# Fitting a nanobody to the strands and helix of a bacterial toxin

This site on a bacterial toxin mixes two kinds of chemistry. Hydrophobic side chains, which benefit from burial, lie beside aspartates and lysines, which are costly to take out of water without a polar partner. A binder has to accommodate both.

The toxin: MFEWNEEKNKLLKKERGIGFEDIVMAIDDGGILDVLDHPDQSRYPGQKIYVVSALGYVYMVPYVRSEQAIFLKTIIPSRKAKKQYLGDSNV

Our starting nanobody: EVQLVESGGGLVQPGGSLTLSCAASGFTISTYSLAWYRQAPGKKRELVAGIPGEGLIRYMDSVKGRFTISRDNAKNSVYLQMNSLRAEDTAVYYCAAFKLTGFDIISYWGQGTLVTVSS

Predicted starting complex, target first:
């Protein structure tokens, strides 16, 4: 079960044209390319990042997991992740 | 020098099995997410299986139940056991390693090993 802050979701939709609903849809369609550790494990122990292919692009989606839910924190578009996971070409 | 070197590819009949191996040198795989990708001629490269440092192993739908990814951090290696091979599994298979460092994703890729499934 996925959860998020709805005020953050509205801001993401306004500023970036993508919301957490789009991420969940992409995950359900098999769009997860990787799951990476958060680079700052001392401040954010156990926090992980979905690398998700959605809407023709690649996003990093930090999350925390509880017994009841996966809480999605934000959506970060990443040209570097697109290049690294899908290659340089538009093919 | 950093390298990922795949081995174990070859020609195999439908229904057969192969084990692909990937040996890493120049870095330690323990903190990396590891994956096998494949690319058939004229097709886009696609994720076959991924195994993070810790967490859930992932497989593409068409290989679930037939392929098994594993890692051996002590041998600095990652493996793909491929069973019940089909003609559509024919591709060049690539080993890859990924790590997020600050704002950058570091990635390393192997040269690939050819798997041909043909009667």
């Amino acid at each position: 079960m996925f959860e998020w802050n709805e005020e953050k979701n509205k801001l993401l939709k306004k500023e970036r044209g993508i919301g957490f609903e789009d991420i969940v849809m992409a995950i359900d369609d098999g769009g997860i390319l990787d799951v990476l550790d958060h680079p700052d494990q001392s401040r954010y122990p156990g926090q992980k990042i979905y690398v998700v292919s959605a809407l023709g692009y690649v996003y990093m989606v930090p999350y925390v997991r509880s017994e009841q839910a996966i809480f999605l924190k934000t959506i970060i578009p990443s040209r570097k992740a697109k290049k690294q996971y899908l290659g340089d070409s538009n093919v | 020098e950093v390298q990922l070197v795949e081995s174990g590819g070859g020609l195999v009949q439908p229904g057969g099995s192969l084990t692909l191996s990937c040996a890493a040198s120049g870095f330690t795989i323990s903190t990396y997410s590891l994956a096998w990708y494949r690319q058939a001629p004229g097709k886009k490269r696609e994720l076959v299986a991924g195994i993070p440092g810790e967490g859930l192993i992932r497989y593409m739908d068409s290989v679930k139940g037939r392929f098994t990814i594993s890692r051996d951090n002590a041998k600095n290696s990652v493996y793909l056991q491929m069973n019940s091979l089909r003609a559509e599994d024919t591709a060049v298979y690539y080993c890859a390693a990924f790590k997020l460092t600050g704002f950058d994703i570091i990635s390393y890729w192997g040269q690939g090993t050819l798997v041909t499934v043909s009667s």

Numbering is sequential along each chain and follows no antibody scheme. The nanobody's first two binding loops, CDR1 and CDR2, meet the toxin's strand region, while CDR3 reaches across to the helix bearing toxin Lys80, Gln84 and Tyr85. All structures and binding effects here are computed, and would need experiments to confirm them. Each design is made from, and compared with, the best so far: the incumbent.

## 1. Position 107

With alanine in place of Ser107 in CDR3, predicted binding is improved. Serine hydrogen-bonds to toxin Gln84, while alanine simply rests against it. Perhaps that bond does not repay the cost of taking a hydroxyl out of water. We carry Ala107 forward.

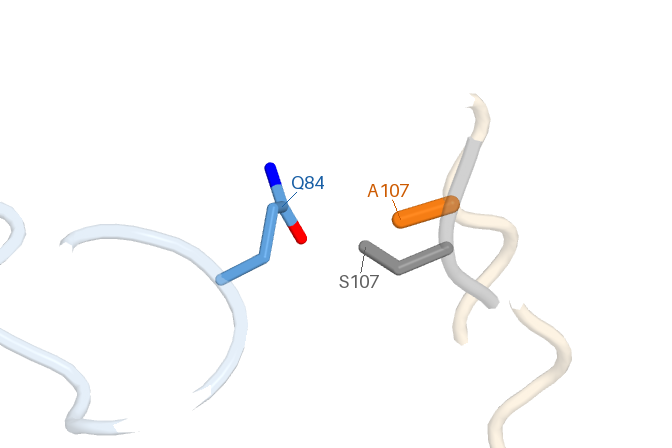
Alanine (orange) in place of Ser107 (gray), beside toxin Gln84 (blue). These views use one predicted model apiece and draw its polar contacts as dashes; the text counts only contacts that most of the models share.

## 2. Position 103

Valine in place of Phe103 in CDR3 scores below the incumbent. The ring lies against toxin His38, Pro39, Ile49, Met60, Pro62 and Ile76, whereas valine only grazes toxin Lys80. Nanobody Trp109 also loses a hydrogen bond to toxin Gln84. Valine may offer too little hydrophobic surface, and phenylalanine stays.

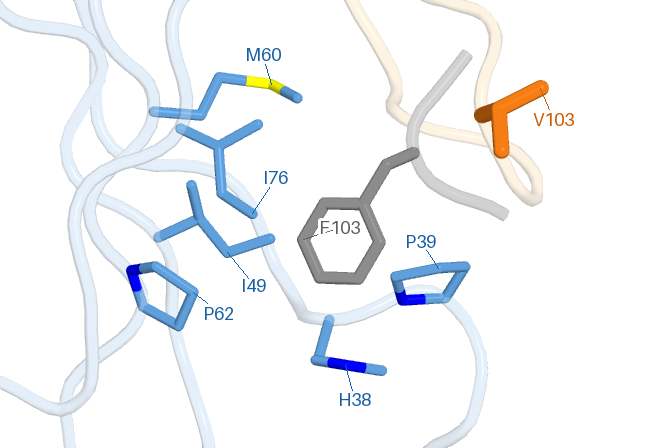
Valine in place of Phe103, with toxin His38, Pro39, Ile49, Met60, Pro62 and Ile76.

## 3. Position 107

Put tyrosine in place of Ala107, and computed binding goes down sharply. Alanine sits against toxin Gln84, but the variant has no reliable placement on the toxin. Crowding by the large ring is a plausible cause.

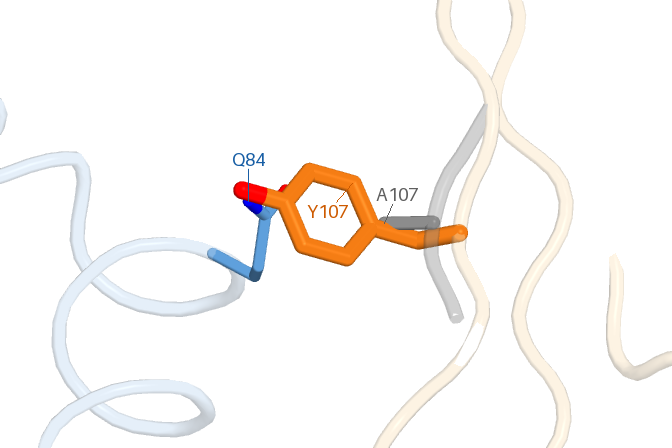
Tyrosine in place of Ala107, overlaid on the incumbent's pose near toxin Gln84.

## 4. Position 98

Tryptophan in place of Phe98 in CDR3 is predicted to impair binding. Phenylalanine leans on toxin Tyr85; tryptophan keeps that contact, adds a hydrogen bond to it and reaches toxin Gln84. Nanobody Tyr37 also gains hydrogen bonding to Gln84. However, nanobody Arg58, Phe103 and Ala107 lose packing against toxin Ile32, Met60 and Gln84, respectively. The larger ring may unsettle the surrounding fit, so Phe98 remains.

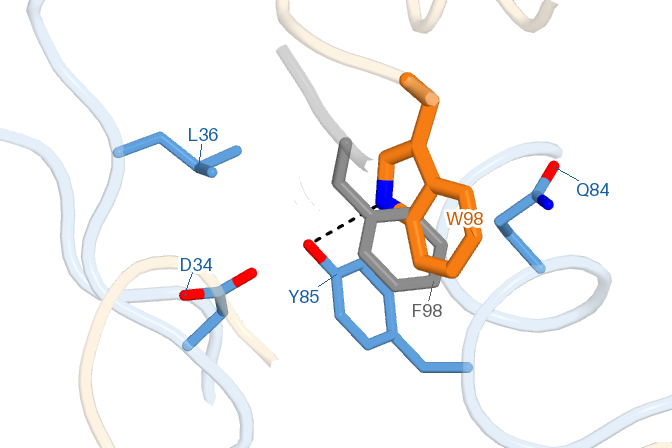
Tryptophan in place of Phe98, with toxin Asp34, Leu36, Gln84 and Tyr85.

## 5. Positions 58 and 98

This design has lysine in place of Arg58 in CDR2 and aspartate in place of Phe98. It scores far below the incumbent. Arginine touches toxin Ile32 and hydrogen-bonds to its backbone, while phenylalanine meets toxin Tyr85. No dependable complex emerges for the variant. A charge replacing an aromatic contact is suspect, but we cannot separate the mutations.

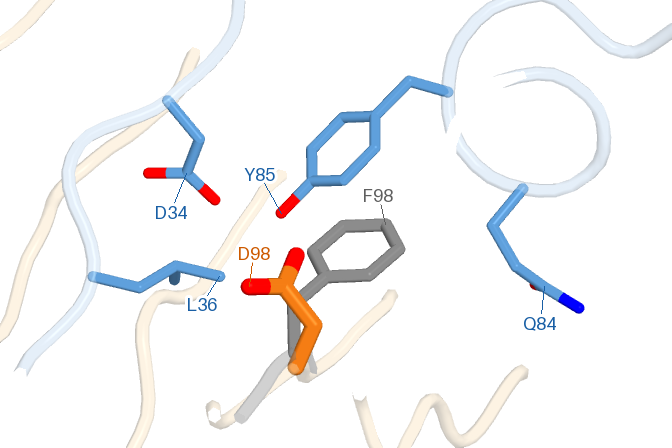
Aspartate in place of Phe98, overlaid on the incumbent's pose near toxin Asp34 and Tyr85.

## 6. Position 52

Leucine in place of Pro52 in CDR2 is disfavored by the calculation. Proline only brushes toxin Val35. Leucine presses against toxin Asp34 and Val35, and nanobody Gly53 gains a backbone hydrogen bond to Val35. Meanwhile, in CDR3, Leu100 and Phe103 lose toxin Ile49, and Phe103 also loses toxin Met60. Those distant losses may outweigh the local gains.

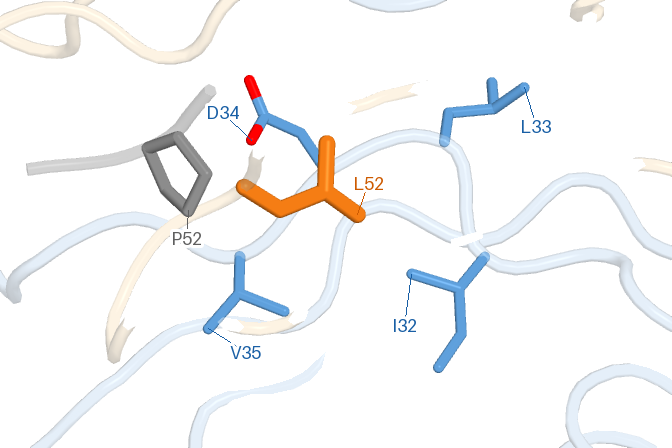
Leucine in place of Pro52, alongside toxin Ile32 through Val35.

## 7. Positions 98 and 107

With leucine in place of Phe98 and arginine in place of Ala107, predicted binding is greatly reduced. The original residues meet toxin Tyr85 and Gln84, respectively; the variant's position is uncertain. Losing the ring, adding a long charged side chain, or both could spoil the fit against the helix.

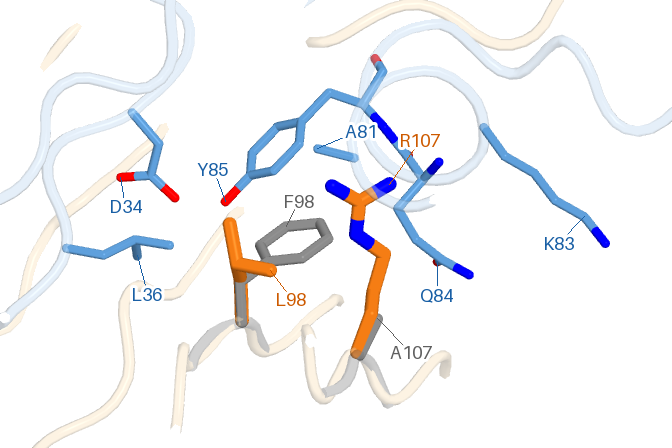
Leucine in place of Phe98 and arginine in place of Ala107, overlaid on the incumbent's pose near toxin Gln84 and Tyr85.

## 8. Positions 98 and 105

Now take asparagine in place of Phe98 and tyrosine in place of Ile105, both in CDR3. Computed binding goes down steeply. Both original residues touch toxin Tyr85, and Ile105 also meets toxin Lys80. The variant cannot be placed with confidence. Added polarity or altered shape could be responsible, and neither mutation can be blamed alone.

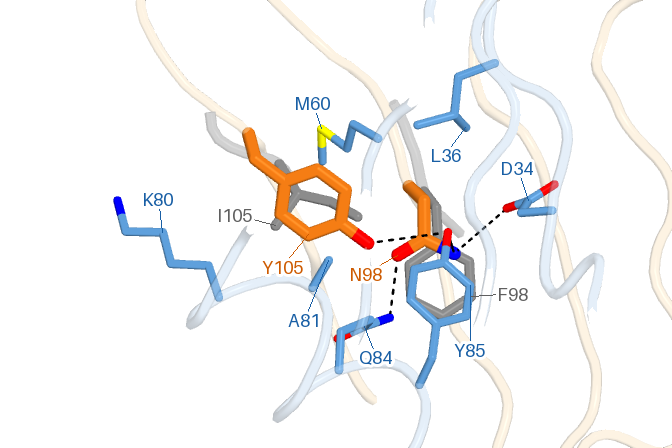
Asparagine in place of Phe98 and tyrosine in place of Ile105, with toxin Met60, Lys80 and Tyr85.

## 9. Position 104

Glycine in place of Asp104 in CDR3 is strongly disfavored by the calculation. Aspartate forms a salt bridge with toxin Lys80, and the variant yields no trustworthy arrangement. Glycine removes the charge and also frees the backbone, so a looser loop may contribute.

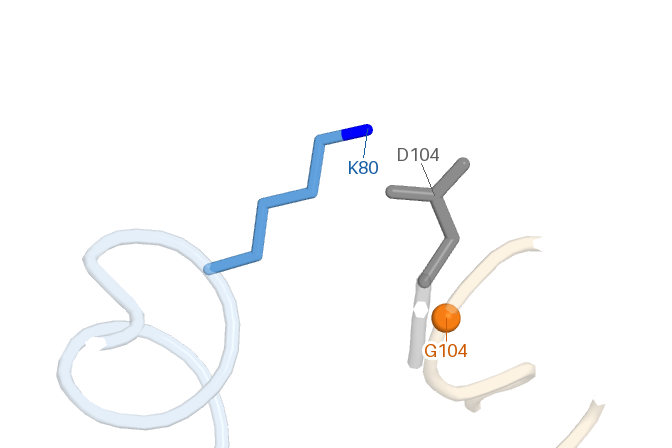
Glycine in place of Asp104, overlaid on the incumbent's pose near toxin Lys80.

## 10. Positions 53 and 101

This design has threonine in place of Gly53 in CDR2 and glutamate in place of Thr101 in CDR3. It scores above the incumbent. Glycine has no steady partner, whereas threonine hydrogen-bonds to toxin Asp37, and nanobody Glu54 gains packing against toxin Lys48. Position 101 only skims toxin Pro39, before and after. The contacts suggest a role for Thr53, but its effect is not isolated. Both mutations go forward.

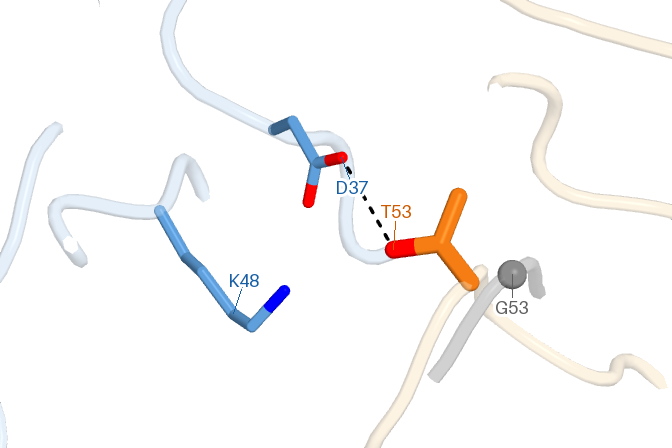
Threonine in place of Gly53, with toxin Asp37 and Lys48.

## 11. Position 33

Isoleucine in place of Ser33 in CDR1 is predicted to impair binding severely. Serine hydrogen-bonds to toxin Asp34, and with isoleucine no convincing complex is found. A larger, nonpolar side chain probably crowds the carboxylate while offering it no partner.

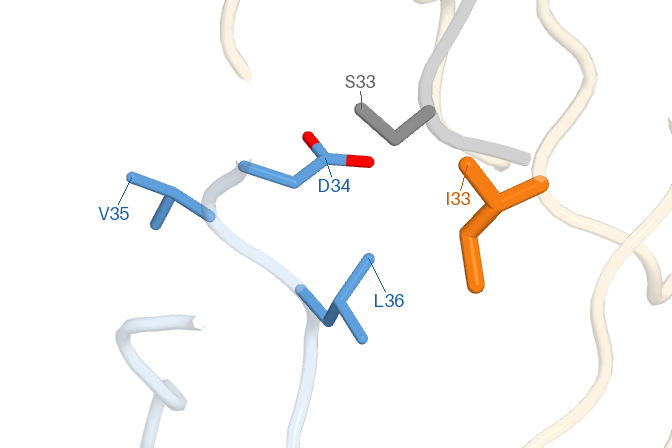
Isoleucine in place of Ser33, with toxin Asp34, Val35 and Leu36.

## 12. Position 99

With tryptophan in place of Lys99 in CDR3, the design scores far below the incumbent. Lysine makes only glancing contact with toxin Leu36, and the variant has no reliable bound structure. The contacts do not explain so large an effect, though loop shape might.

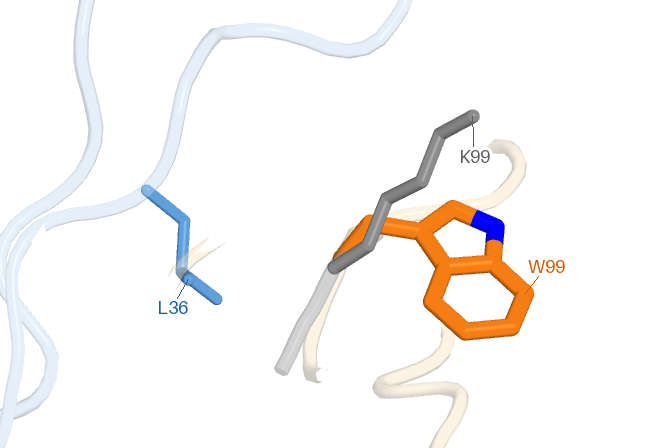
Tryptophan in place of Lys99, near toxin Leu36.

## 13. Position 103

Isoleucine in place of Phe103 leaves predicted binding essentially unchanged. Like valine, it gives up the ring's contacts, here toxin His38, Ile49, Met60 and Ile76, and just grazes toxin Lys80. Losing those contacts therefore cannot fully explain valine's result. Isoleucine's extra bulk, or the contact that nanobody Ile105 gains with toxin Met60, may compensate, although the incumbent has also changed in between. Phe103 stays.

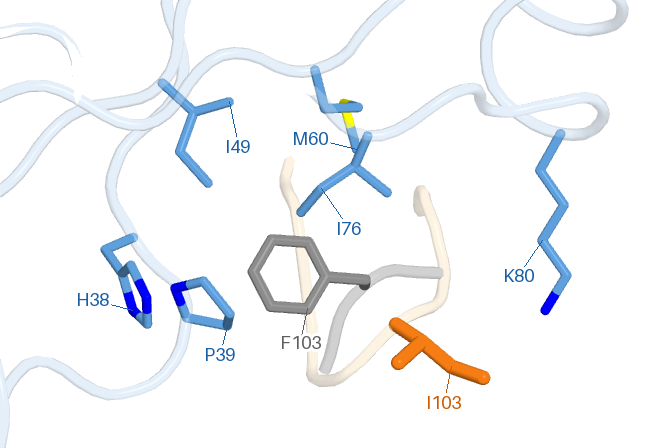
Isoleucine in place of Phe103, with toxin His38, Ile49, Met60, Ile76 and Lys80.

## 14. Position 33

Tyrosine in place of Ser33 sends computed binding far down, and the variant's placement is unresolved. Tyrosine has a hydroxyl, but holds it much farther out than the serine that bonds to toxin Asp34. Together with isoleucine, this suggests that the position needs a small side chain.

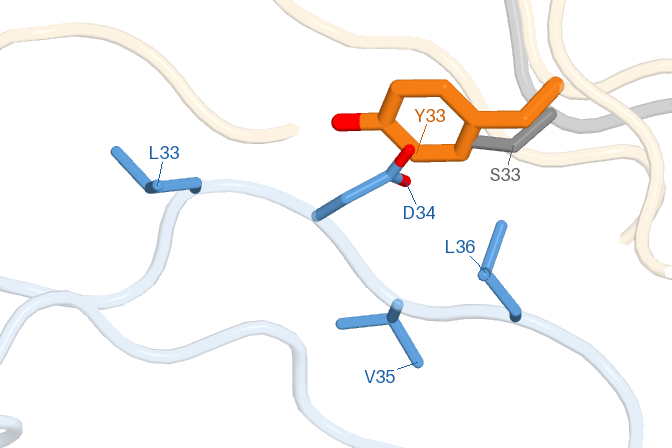
Tyrosine in place of Ser33, alongside toxin Leu33 through Leu36.

## 15. Position 105

With aspartate in place of Ile105, predicted binding is sharply reduced. In this incumbent, isoleucine nestles against toxin Ala81 and Gln84; the variant finds no credible fit. A carboxylate is probably too costly to bury against this part of the helix.

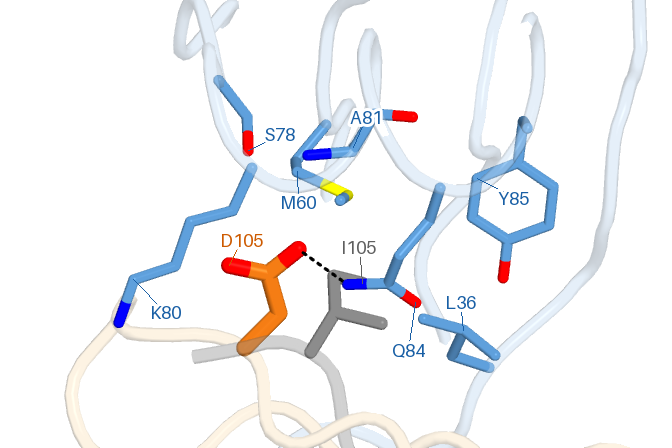
Aspartate in place of Ile105, with toxin Met60, Ala81, Gln84 and Tyr85.

## 16. Position 53

Lysine in place of Thr53 scores about level with the incumbent. The hydrogen bond to toxin Asp37 becomes a salt bridge, while nanobody Glu54 loses its packing against toxin Lys48. Either polar partner seems to suit Asp37, and the charge brings no net advantage. We keep threonine.

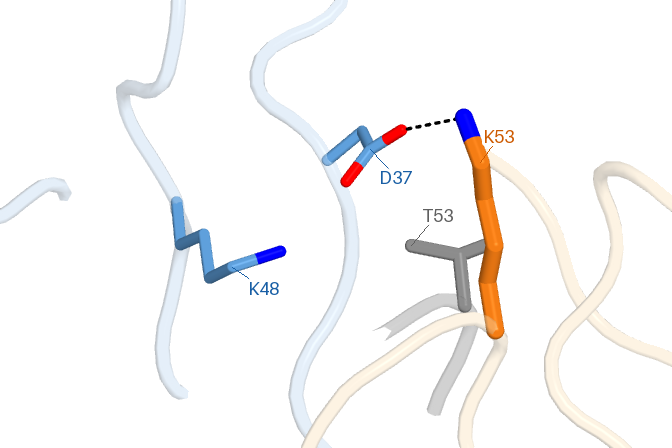
Lysine in place of Thr53, with toxin Asp37 and Lys48.

## 17. Position 52

Put tryptophan in place of Pro52, and computed binding hardly moves. Where proline brushes toxin Val35, tryptophan covers toxin Ile32 through Val35 and hydrogen-bonds to Asp34. Nanobody Thr53 gains a backbone hydrogen bond to Val35, but nanobody Arg58 loses its bond to Ile32. Gains and losses may cancel, and size alone evidently cannot explain leucine's result. Proline remains.

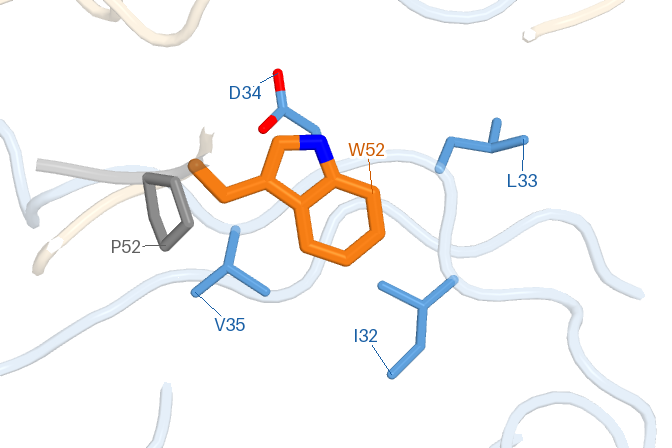
Tryptophan in place of Pro52, alongside toxin Ile32 through Val35.

## 18. Position 58

Proline in place of Arg58 is predicted to improve binding. Arginine lies against toxin Ile32, hydrogen-bonds to the toxin backbone at Ile32 and Leu33, and forms a salt bridge with toxin Asp34. Proline makes no lasting contact. Yet nanobody Leu47, Pro52 and Ile57 now settle against toxin Leu33, Val35 and Ile32, respectively, although CDR3 loses packing against toxin Ile49. Removing the long side chain, or stiffening the backbone, may let these hydrophobic surfaces meet. This design becomes the incumbent.

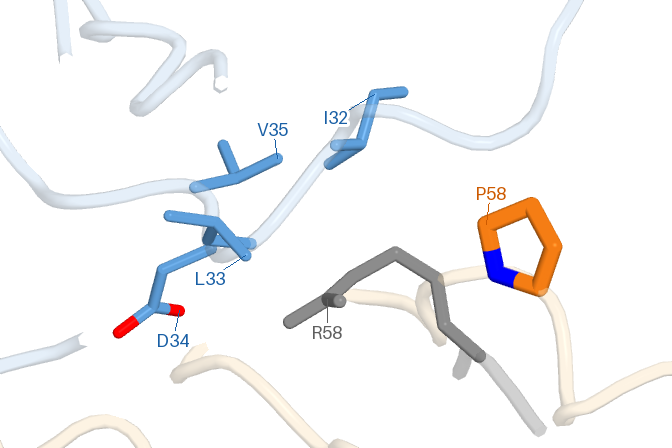
Proline in place of Arg58, alongside toxin Ile32 through Val35.

## 19. Position 102

With leucine in place of Gly102 in CDR3, predicted binding is about the same. Either residue only skims toxin Pro39, so the added side chain seems to bury little. Elsewhere, the backbones of nanobody Phe103 and Ile105 gain hydrogen bonds to toxin Lys80 and Gln84, perhaps offsetting the lost salt bridge between nanobody Asp104 and Lys80. Glycine is retained.

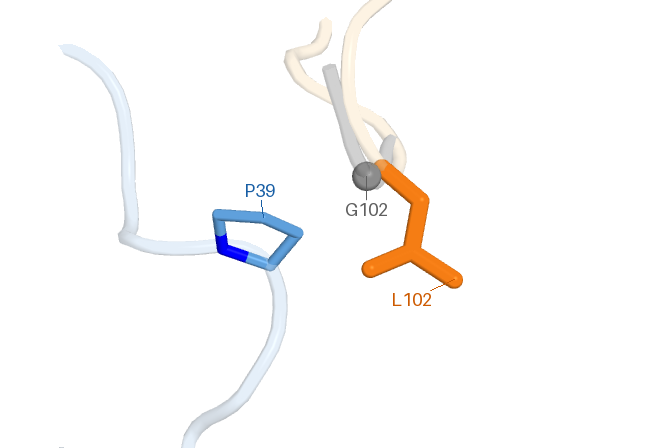
Leucine in place of Gly102, near toxin Pro39.

## What this toxin asks of a binder

The best overall is design 18, which carries Thr53, Pro58, Glu101 and Ala107. It scores far above the start, and its interface is predicted with confidence.

Its sequence: EVQLVESGGGLVQPGGSLTLSCAASGFTISTYSLAWYRQAPGKKRELVAGIPTEGLIPYMDSVKGRFTISRDNAKNSVYLQMNSLRAEDTAVYYCAAFKLEGFDIIAYWGQGTLVTVSS

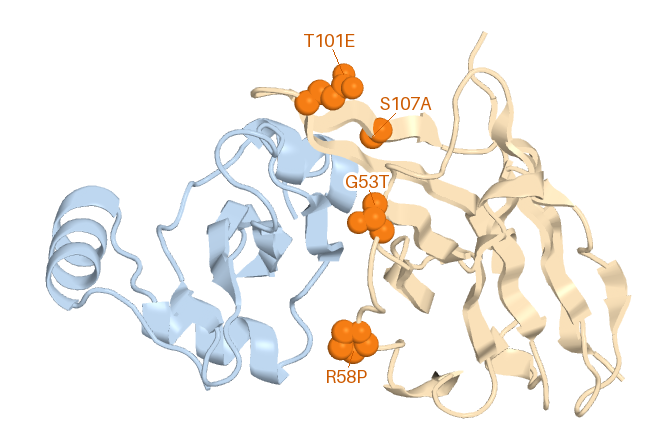
The final complex, with the toxin pale blue, the nanobody pale orange and side chains that differ from the start as orange spheres.

In CDR3, the predictions favor a hydrophobic core: Phe98 against toxin Tyr85, Ile105 against toxin Met60 and the helix, and Leu100 against toxin Leu36, Pro39 and Met60. Beside it, they favor a small Ala107 at toxin Gln84 and an acidic Asp104 near toxin Lys80. Position 103 accepts phenylalanine or isoleucine.

Along the strands, they favor matched polar partners: a compact Ser33 for toxin Asp34, threonine or lysine at 53 for toxin Asp37, and Glu54 for toxin Lys48. Proline is preferred to arginine at 58, with the nanobody's Pro52, Ile57 and framework Leu47 supplying hydrophobic contact. The roles of Leu47, Glu54, Ile57 and Leu100 rest on modelled contacts alone.

The calculations argue against bulky side chains at nanobody positions 33 and 107, tryptophan at 98 or 99, glycine at 104 and aspartate at 105. They also caution against judging a mutation by its own contacts, since predicted binding can fall when a side chain gains contacts and rise when it gives them up.